User: The target is a biotin/lipoyl-binding protein from a Schekmanbacteria bacterium.

Target sequence: MGYIAFHKDKEYKIDVKEVEGNKYLVELNGKKLEVDLVHSEHSLYSLIINGKSYEVNLTGRNGECSIHINGIHYSINVINEKKKAKIRRSSLEQAEGKQEIKSSMPGKVIKVLVKEGDEVNEGQGLLILEAMKMENEITSPKKGKVISIEVKEGETIEGDVKLLTIE

Starting nanobody, numbered sequentially: DVQLVESGGGVVQPGGSLRLSCVASGYIFGANELGWYRQAPGKEREKVAHIINHYMRGYADSAKGRFTISRDESKNTVYLQMNSLRPEDTAAYYCRADFRDLGVDYWGQGTLVTVSS

The two are predicted to dock like this:
């Protein structure tokens, strides 16, 4: 199965074939590798590549991978090769994607700092939530526009509740 | 394994300021919680400040308005800026990176802060 990986604006072509259990034949930009991969626990993996062992902490979603090996961090995007044309077109459209801001814990809304329709910058305060006897400022993860606000001042909310949406 | 090393502690007069740094030997910004805790002599360890899921910054009532938690990903460092220090802020301060989804949580060895005239 073919994949394209991106690291620091460099593109890598990858073809992967599962051979047996935890063993894979990997072609990376034409170079063939034998890979033994074992999932240890949670996000930890053990890899053996051409006789060398690596302990890897891998996190991420939807092909956006955060990888740690020997204390070094790598940020890598991986896509299916058949989706490459779709991603190129979709990248032009993703600049307008919606993002839901959620609370990870129950709490009380103390203050709402923005209004629907407001433009906000990355890191800008959106609301203040009291949770676990701590006052928490919720900030915007990106530059965008406040599309909706689902809560009001004084409201008690449960964990994992949508607070507002930025686009 | 990730190791956390705190620095910036010391002796300061009431009303003074200190900036604590926590440098990690590995990437910590994927943690569910990055935080600062403190333990005064004879007391239980208490949370002072945290960053949850990159965008939620919280402070204990005793720190609110005086302390600021921040991070610098390029330096793999978490900071605690402490202003308007009081004698009751005297404690050992500890950095924490909690990877709840991994069931693993990392603590530093601590840095001493003494506030006295």
């Amino acid at each position: 199965m073919g994949y394209i990986a991106f690291h620091k604006d460099k593109e890598y072509k990858i073809d992967v074939k599962e051979v047996e259990g935890n063993k894979y034949l990997v072609e990376l930009n034409g170079k063939k590798l034998e890979v033994d991969l074992v999932h240890s626990e949670h996000s930890l993996y053990s890899l053996i590549i051409n006789g060398k062992s690596y302990e890897v902490n891998l996190t991420g979603r939807n092909g956006e991978c955060s990888i740690h090996i020997n204390g070094i961090h790598y940020s890598i995007n991986v896509i299916n090769e058949k989706k490459k044309a779709k991603i190129r077109r979709s990248s032009l459209e993703q600049a307008e994607g919606k993002q839901e801001i959620k609370s990870s814990m129950p709490g009380k809304v103390i203050k709402v700092l923005v209004k629907e329709g407001d433009e906000v910058n990355e890191g800008q305060g959106l609301l203040i939530l009291e949770a676990m006897k701590m006052e928490n400022e919720i900030t915007s993860p990106k530059k965008g526009k406040v599309i909706s606000i689902e809560v009001k001042e004084g409201e008690t909310i449960e964990g994992d509740v949508k607070l507002l949406t930025i686009e | 394994d990730v190791q956390l090393v705190e620095s910036g502690g010391g002796v300061v007069q009431p009303g003074g300021s200190l900036r604590l740094s926590c440098v990690a030997s590995g990437y910590i910004f994927g943690a569910n919680e990055l935080g600062w805790y403190r333990q005064a002599p004879g007391k239980e360890r208490e949370k002072v400040a945290h960053i949850i899921n990159h965008y939620m910054r919280g402070y204990a009532d005793s720190a609110k308005g005086r302390f600021t938690i921040s991070r610098d990903e390029s330096k793999n460092t978490v900071y605690l800026q402490m202003n308007s220090l009081r004698p009751e802020d005297t404690a050992a301060y500890y950095c924490r990176a909690d990877f709840r989804d991994l069931g693993v949580d990392y603590w530093g060895q601590g840095t001493l802060v003494t506030v006295s005239s």

Expert: All structures and binding effects here are computational predictions, with no experimental measurements behind them.

User: What happens in the first round, with threonine in place of the nanobody's His50 and serine in place of Gly58?

Expert: The pair is predicted to diminish binding. In CDR2, His50 packs against target Met134 and hydrogen-bonds to Asn136, which the shorter threonine may not reach. Gly58 only grazes that strand. The variant has no reliable pose, and neither substitution is isolated.

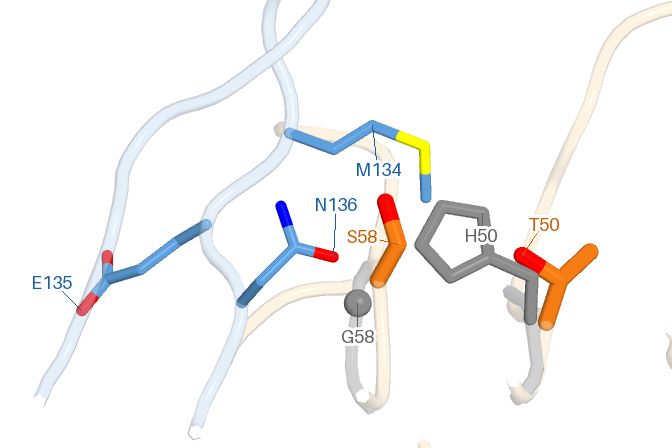
Thr50 and Ser58 overlaid near target Met134 and Asn136, with old side chains gray, new ones orange and target residues blue. Dashes in these pictures mark polar contacts in a single prediction; the description keeps to bonds found in a majority of the models.

User: What about methionine in place of Tyr27, in CDR1?

Expert: Predicted binding stays about level. The pose shifts, but neither side chain holds a steady target contact.

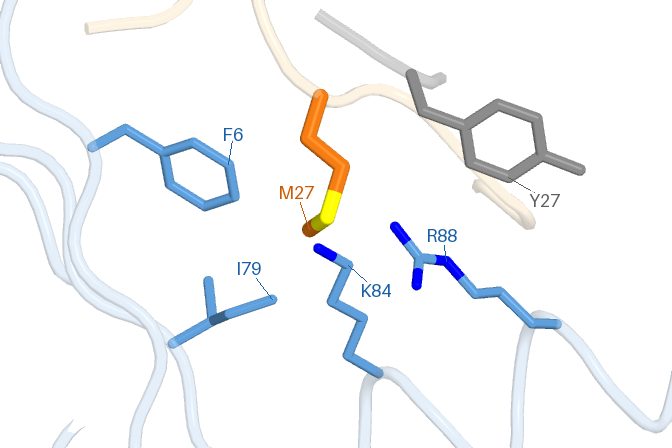
Methionine replacing Tyr27, with target Phe6 and Ile79.

User: And tryptophan in place of Tyr27?

Expert: Again, little change in binding is predicted. The pose is uncertain, but tyrosine has no stable contact to lose.

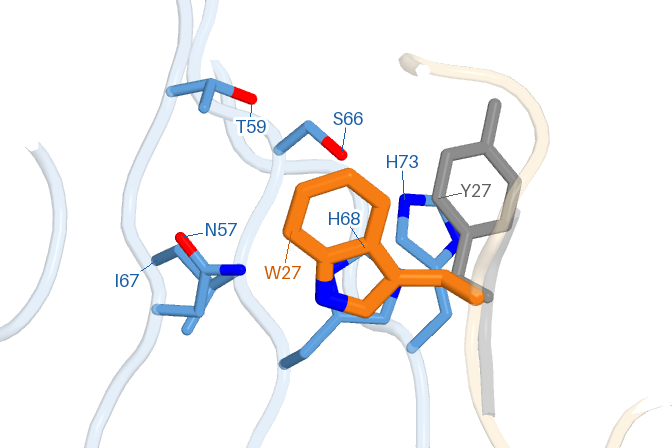
Trp27 overlaid on the earlier pose, with target Asn57 and His68.

User: Suppose that tryptophan comes with serine in place of both Met56 and Gly58, and isoleucine in place of Leu102?

Expert: This set is predicted to diminish binding. Met56 nestles against target Met105, Asn136 and Ile138, and a small polar serine would plausibly leave that surface uncovered. Without a trustworthy pose, that remains an inference.

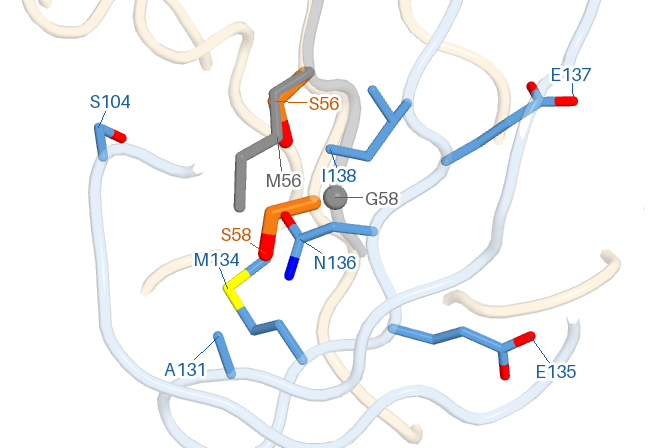
Ser56 and Ser58 overlaid near target Asn136 and Ile138.

User: Next, phenylalanine in place of Tyr59 and serine in place of Asp101?

Expert: Binding is expected to hold roughly steady. Tyr59 bonds to target Glu135 backbone to backbone, which phenylalanine could also do, and Asp101 in CDR3 has no lasting contact. The new pose is unresolved.

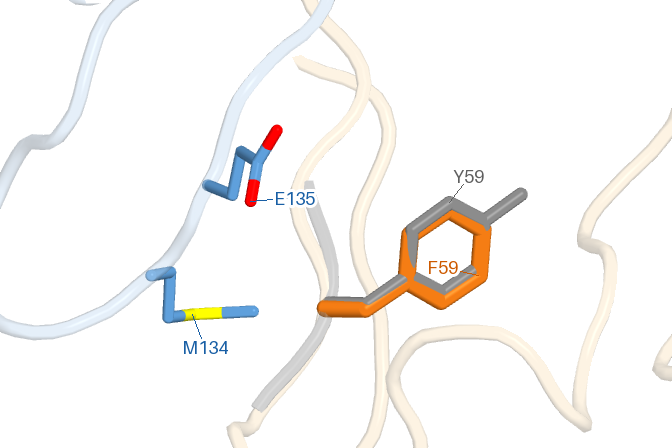
Phe59 overlaid beside target Met134 and Glu135.

User: How about tyrosine in place of both His54 and Phe99, glutamate in place of Asp101 and isoleucine in place of Leu102?

Expert: They leave predicted binding essentially unchanged. None of the old residues engages the target steadily. In a shifted pose, Tyr54 brushes target Glu122, Tyr99 meets Asn29, Glu101 hydrogen-bonds to His7 and Ile102 rests on Leu28. These contacts bring no evident benefit, so the starting nanobody remains the working design.

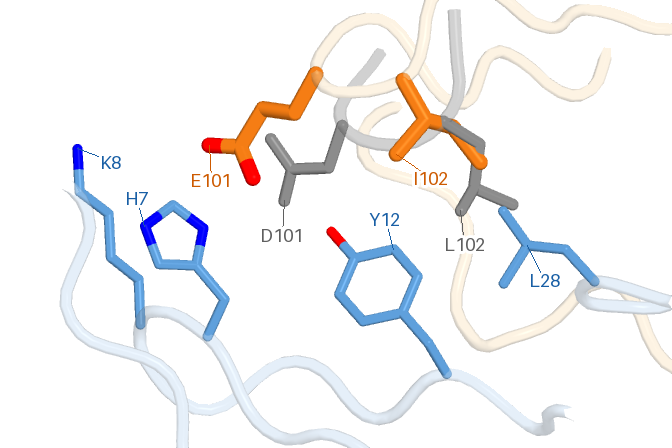
Glu101 and Ile102, with target His7 and Leu28.

User: And isoleucine in place of Leu102 with glutamate in place of Gly103?

Expert: No appreciable effect on binding is predicted. Neither original CDR3 residue holds the target, and the variant's placement is unclear.

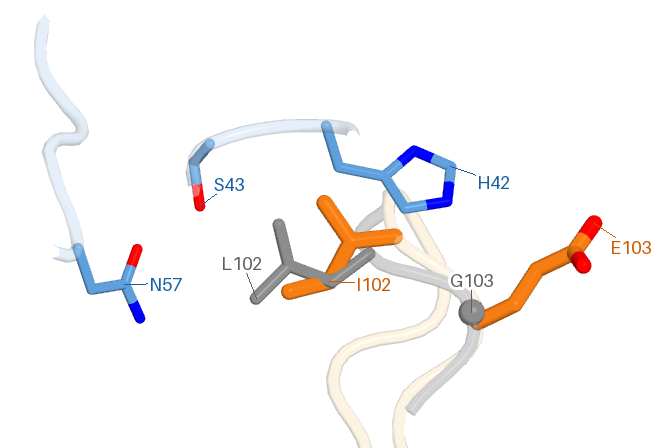
Ile102 and Glu103 overlaid near target His42 and Ser43.

User: What about threonine in place of Tyr27, asparagine in place of Tyr55, histidine in place of Met56 and serine in place of Leu102?

Expert: Together they are predicted to diminish binding. Tyr55 packs on target Ile138 and hydrogen-bonds to Thr139 and the Lys102 backbone. Making both it and Met56 more polar probably sacrifices hydrophobic packing, though no dependable pose confirms this.

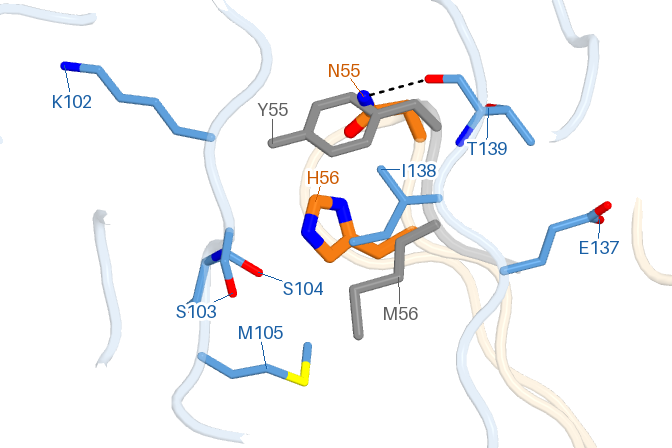
Asn55 and His56, with target Lys102, Met105 and Ile138.

User: Now arginine in place of Gly26 and isoleucine in place of Met56?

Expert: This pair is predicted to boost binding, and it enters the working design. As the pose shifts, Arg26 makes a backbone hydrogen bond to target Asp9, where glycine had no contact. Ile56 keeps target Asn136 and Ile138 but loses Met105. Its branched hydrophobic side chain may suit strand pairing, though the credit cannot be divided.

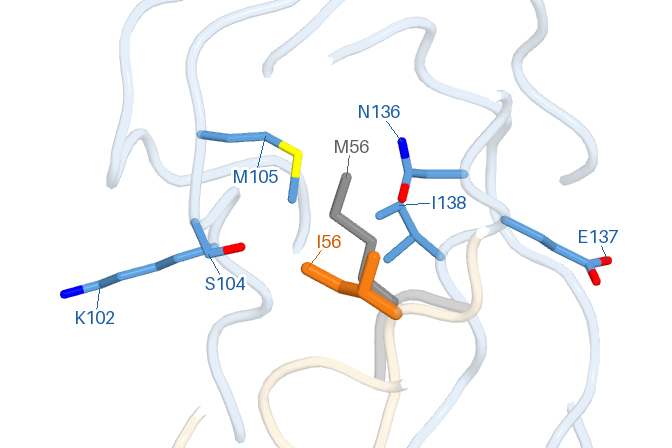
Isoleucine replacing Met56, with target Asn136 and Ile138.

User: Then tyrosine in place of His50 and asparagine in place of Tyr106?

Expert: These are predicted to diminish binding sharply, and no convincing pose emerges. The larger tyrosine may disrupt His50's fit against target Met134 and Asn136. However, the ring of Tyr106, which packs on target Glu64, is also gone.

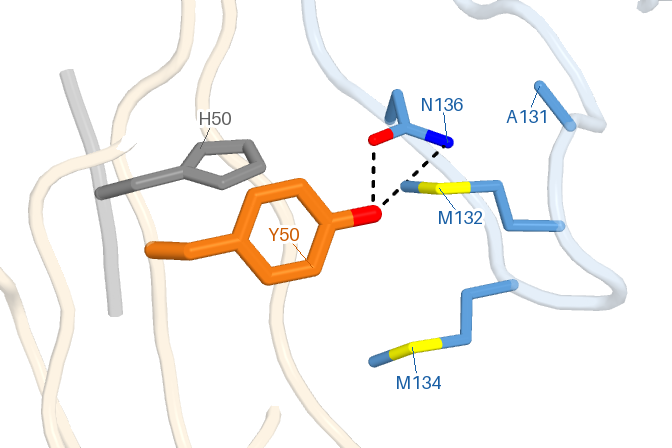
Tyrosine replacing His50, with target Met134 and Asn136.

User: What does leucine in place of Gly30 do?

Expert: On its own it is predicted to boost binding, so the working design keeps it. Glycine merely skims target Ile87. In the shifted pose, leucine packs on target Phe6 and bonds backbone to backbone with Ala85. Arg26 also gains packing on target Phe6 and Asp9 and a salt bridge to Glu11. A hydrophobic side chain against that aromatic ring may help settle CDR1.

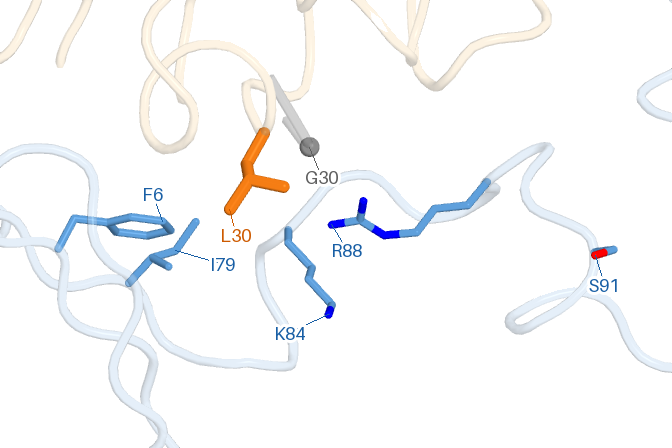
Leucine replacing Gly30, with target Phe6 and Ile79.

User: And arginine in place of Asn53 with leucine in place of Phe99?

Expert: The prediction is diminished binding. Asn53 lies loosely near target Ser104, while Arg53 forms salt bridges with target Glu93 and Asp160. But Leu99 loses phenylalanine's packing on target Ile79, and the pose moves, separating Arg26 from target Phe6 and Glu11. These losses apparently outweigh the salt bridges and some new CDR3 packing.

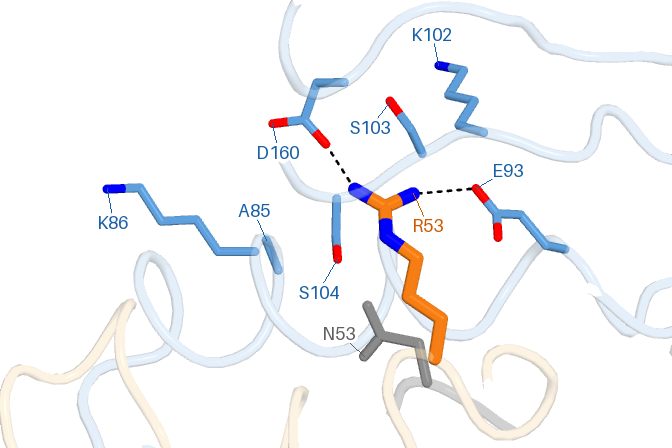
Arginine replacing Asn53, with target Glu93 and Asp160.

User: What about tyrosine in place of Leu30, serine in place of Asn53, phenylalanine in place of Ile56 and aspartate in place of Tyr59?

Expert: That combination is predicted to diminish binding greatly. Rings may crowd the places where Leu30 meets target Phe6 and Ile56 now meets Met105, Asn136 and Ile138. Asp59 could also repel target Glu135. With no credible pose, these are only possibilities.

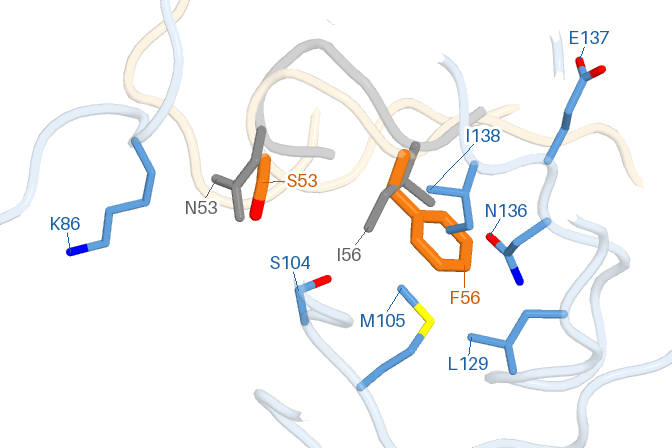
Phe56 and Ser53 overlaid near target Ser104, Met105 and Ile138.

User: How do phenylalanine in place of Tyr55 and histidine in place of Arg57 fare?

Expert: They are predicted to diminish binding steeply. Backbone bonds to target Glu137 and Thr139 survive, but Phe55, lacking the hydroxyl, loses the bond to target Lys102 and packing on Ile87 and Ile101. CDR1 loses hydrogen bonds too. The hydroxyl may be an anchor, although His57 could contribute to the decline.

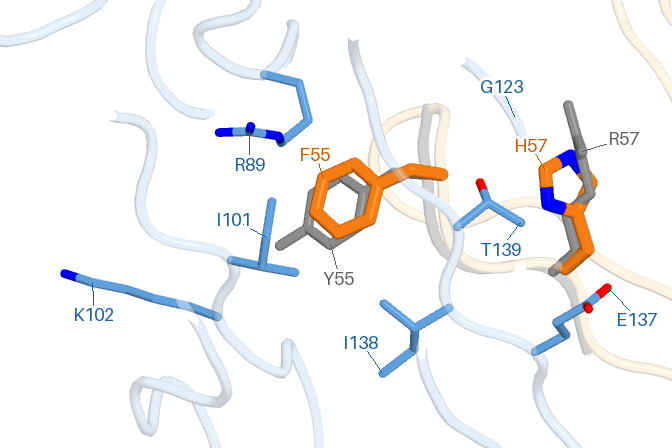
Phe55 and His57, with target Ile101, Lys102 and Glu137.

User: Next, tryptophan in place of Tyr27, proline in place of Leu30, threonine in place of Ile56 and phenylalanine in place of Leu102?

Expert: A large drop in binding is predicted. Proline has no backbone NH to donate, and Leu30's contacts with target Phe6 and Ala85 vanish. In the altered pose, the nanobody's residues 26 and 27 also leave Phe6, and Thr56 loses target Met105. Phe102's new packing on target Ile79 does not appear to compensate.

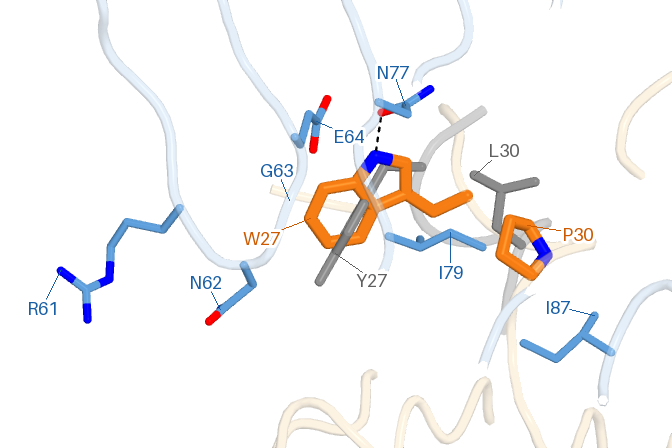
Trp27 and Pro30, with target Asn77 and Ile87.

User: What if two residues revert, with glycine in place of Arg26 and methionine in place of Ile56?

Expert: The reversal is predicted to diminish binding markedly. Met56 touches the same target residues as isoleucine, but Gly26 gives up Phe6, Asp9 and Glu11. The pose shifts, and Tyr27 and Leu30 lose contacts too. This points toward Arg26, without isolating it.

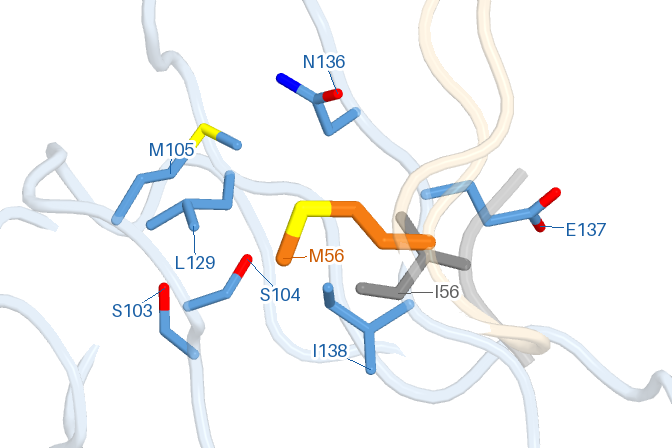
Methionine replacing Ile56, with target Met105 and Ile138.

User: And isoleucine in place of Phe29, histidine in place of Asn32, aspartate in place of Asn53 and tyrosine in place of Arg57?

Expert: These four are predicted to boost binding and join the working design. Asp53 turns a glancing contact into hydrogen bonds with target Ser104, a good partner for a carboxylate. Tyr57 keeps the backbone bond to target Glu137 and adds packing on Thr139. With the pose shifted, Ile52 reaches target Met105, Ile56 meets Ser103 and Arg100 bonds to Ser104.

Position 29 still makes no steady contact, His32 loses asparagine's bond to target Lys83, and Arg26 loses its salt bridge and some Asp9 contacts. The benefit plausibly comes from CDR2, though no substitution is isolated.

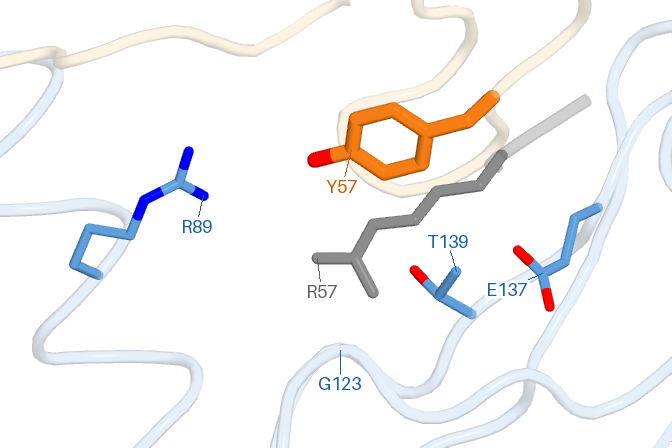
Tyrosine replacing Arg57, with target Glu137 and Thr139.

User: Which design comes out best?

Expert: The last one, carrying Arg26, Ile29, Leu30, His32, Asp53, Ile56 and Tyr57. It is predicted to bind far better than the start, with moderate confidence in its interface.

Final sequence: DVQLVESGGGVVQPGGSLRLSCVASRYIILAHELGWYRQAPGKEREKVAHIIDHYIYGYADSAKGRFTISRDESKNTVYLQMNSLRPEDTAAYYCRADFRDLGVDYWGQGTLVTVSS

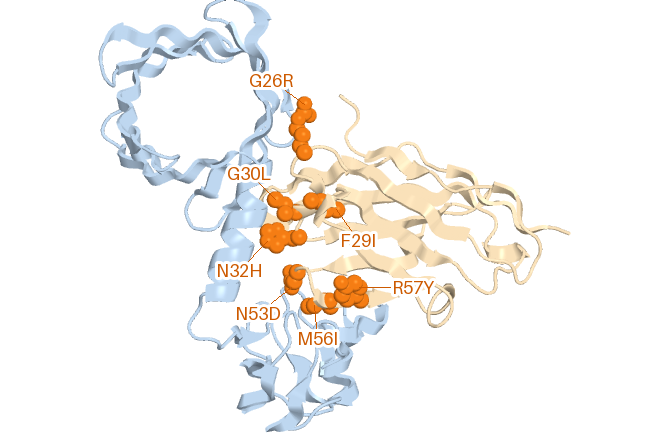
The final complex, with the target pale blue, the nanobody pale orange and side chains differing from the start as orange spheres.

User: What does this target want from a binder?

Expert: The predictions favor CDR2 pairing with the target strand from Glu135 to Thr139, through the backbones of nanobody residues 55, 57 and 59. Tyr55 offers a ring to target Ile101, Ile138 and Pro141, and a hydroxyl suited to the Lys102 backbone. Medium-sized hydrophobic residues at 52 and 56 cover target Met105, while Asp53 and Arg100 hydrogen-bond to Ser104. His50 fits target Met134 and Asn136, supported by framework Lys47 on Met134 and Lys64 pairing with Glu135.

Arg26 and Leu30 are favored along the way, although neither is among the final interface's contacts. The predictions discourage replacing His50 or Tyr55, polar or aromatic residues at 56, and proline at 30, with the caveat that each appears only alongside other substitutions.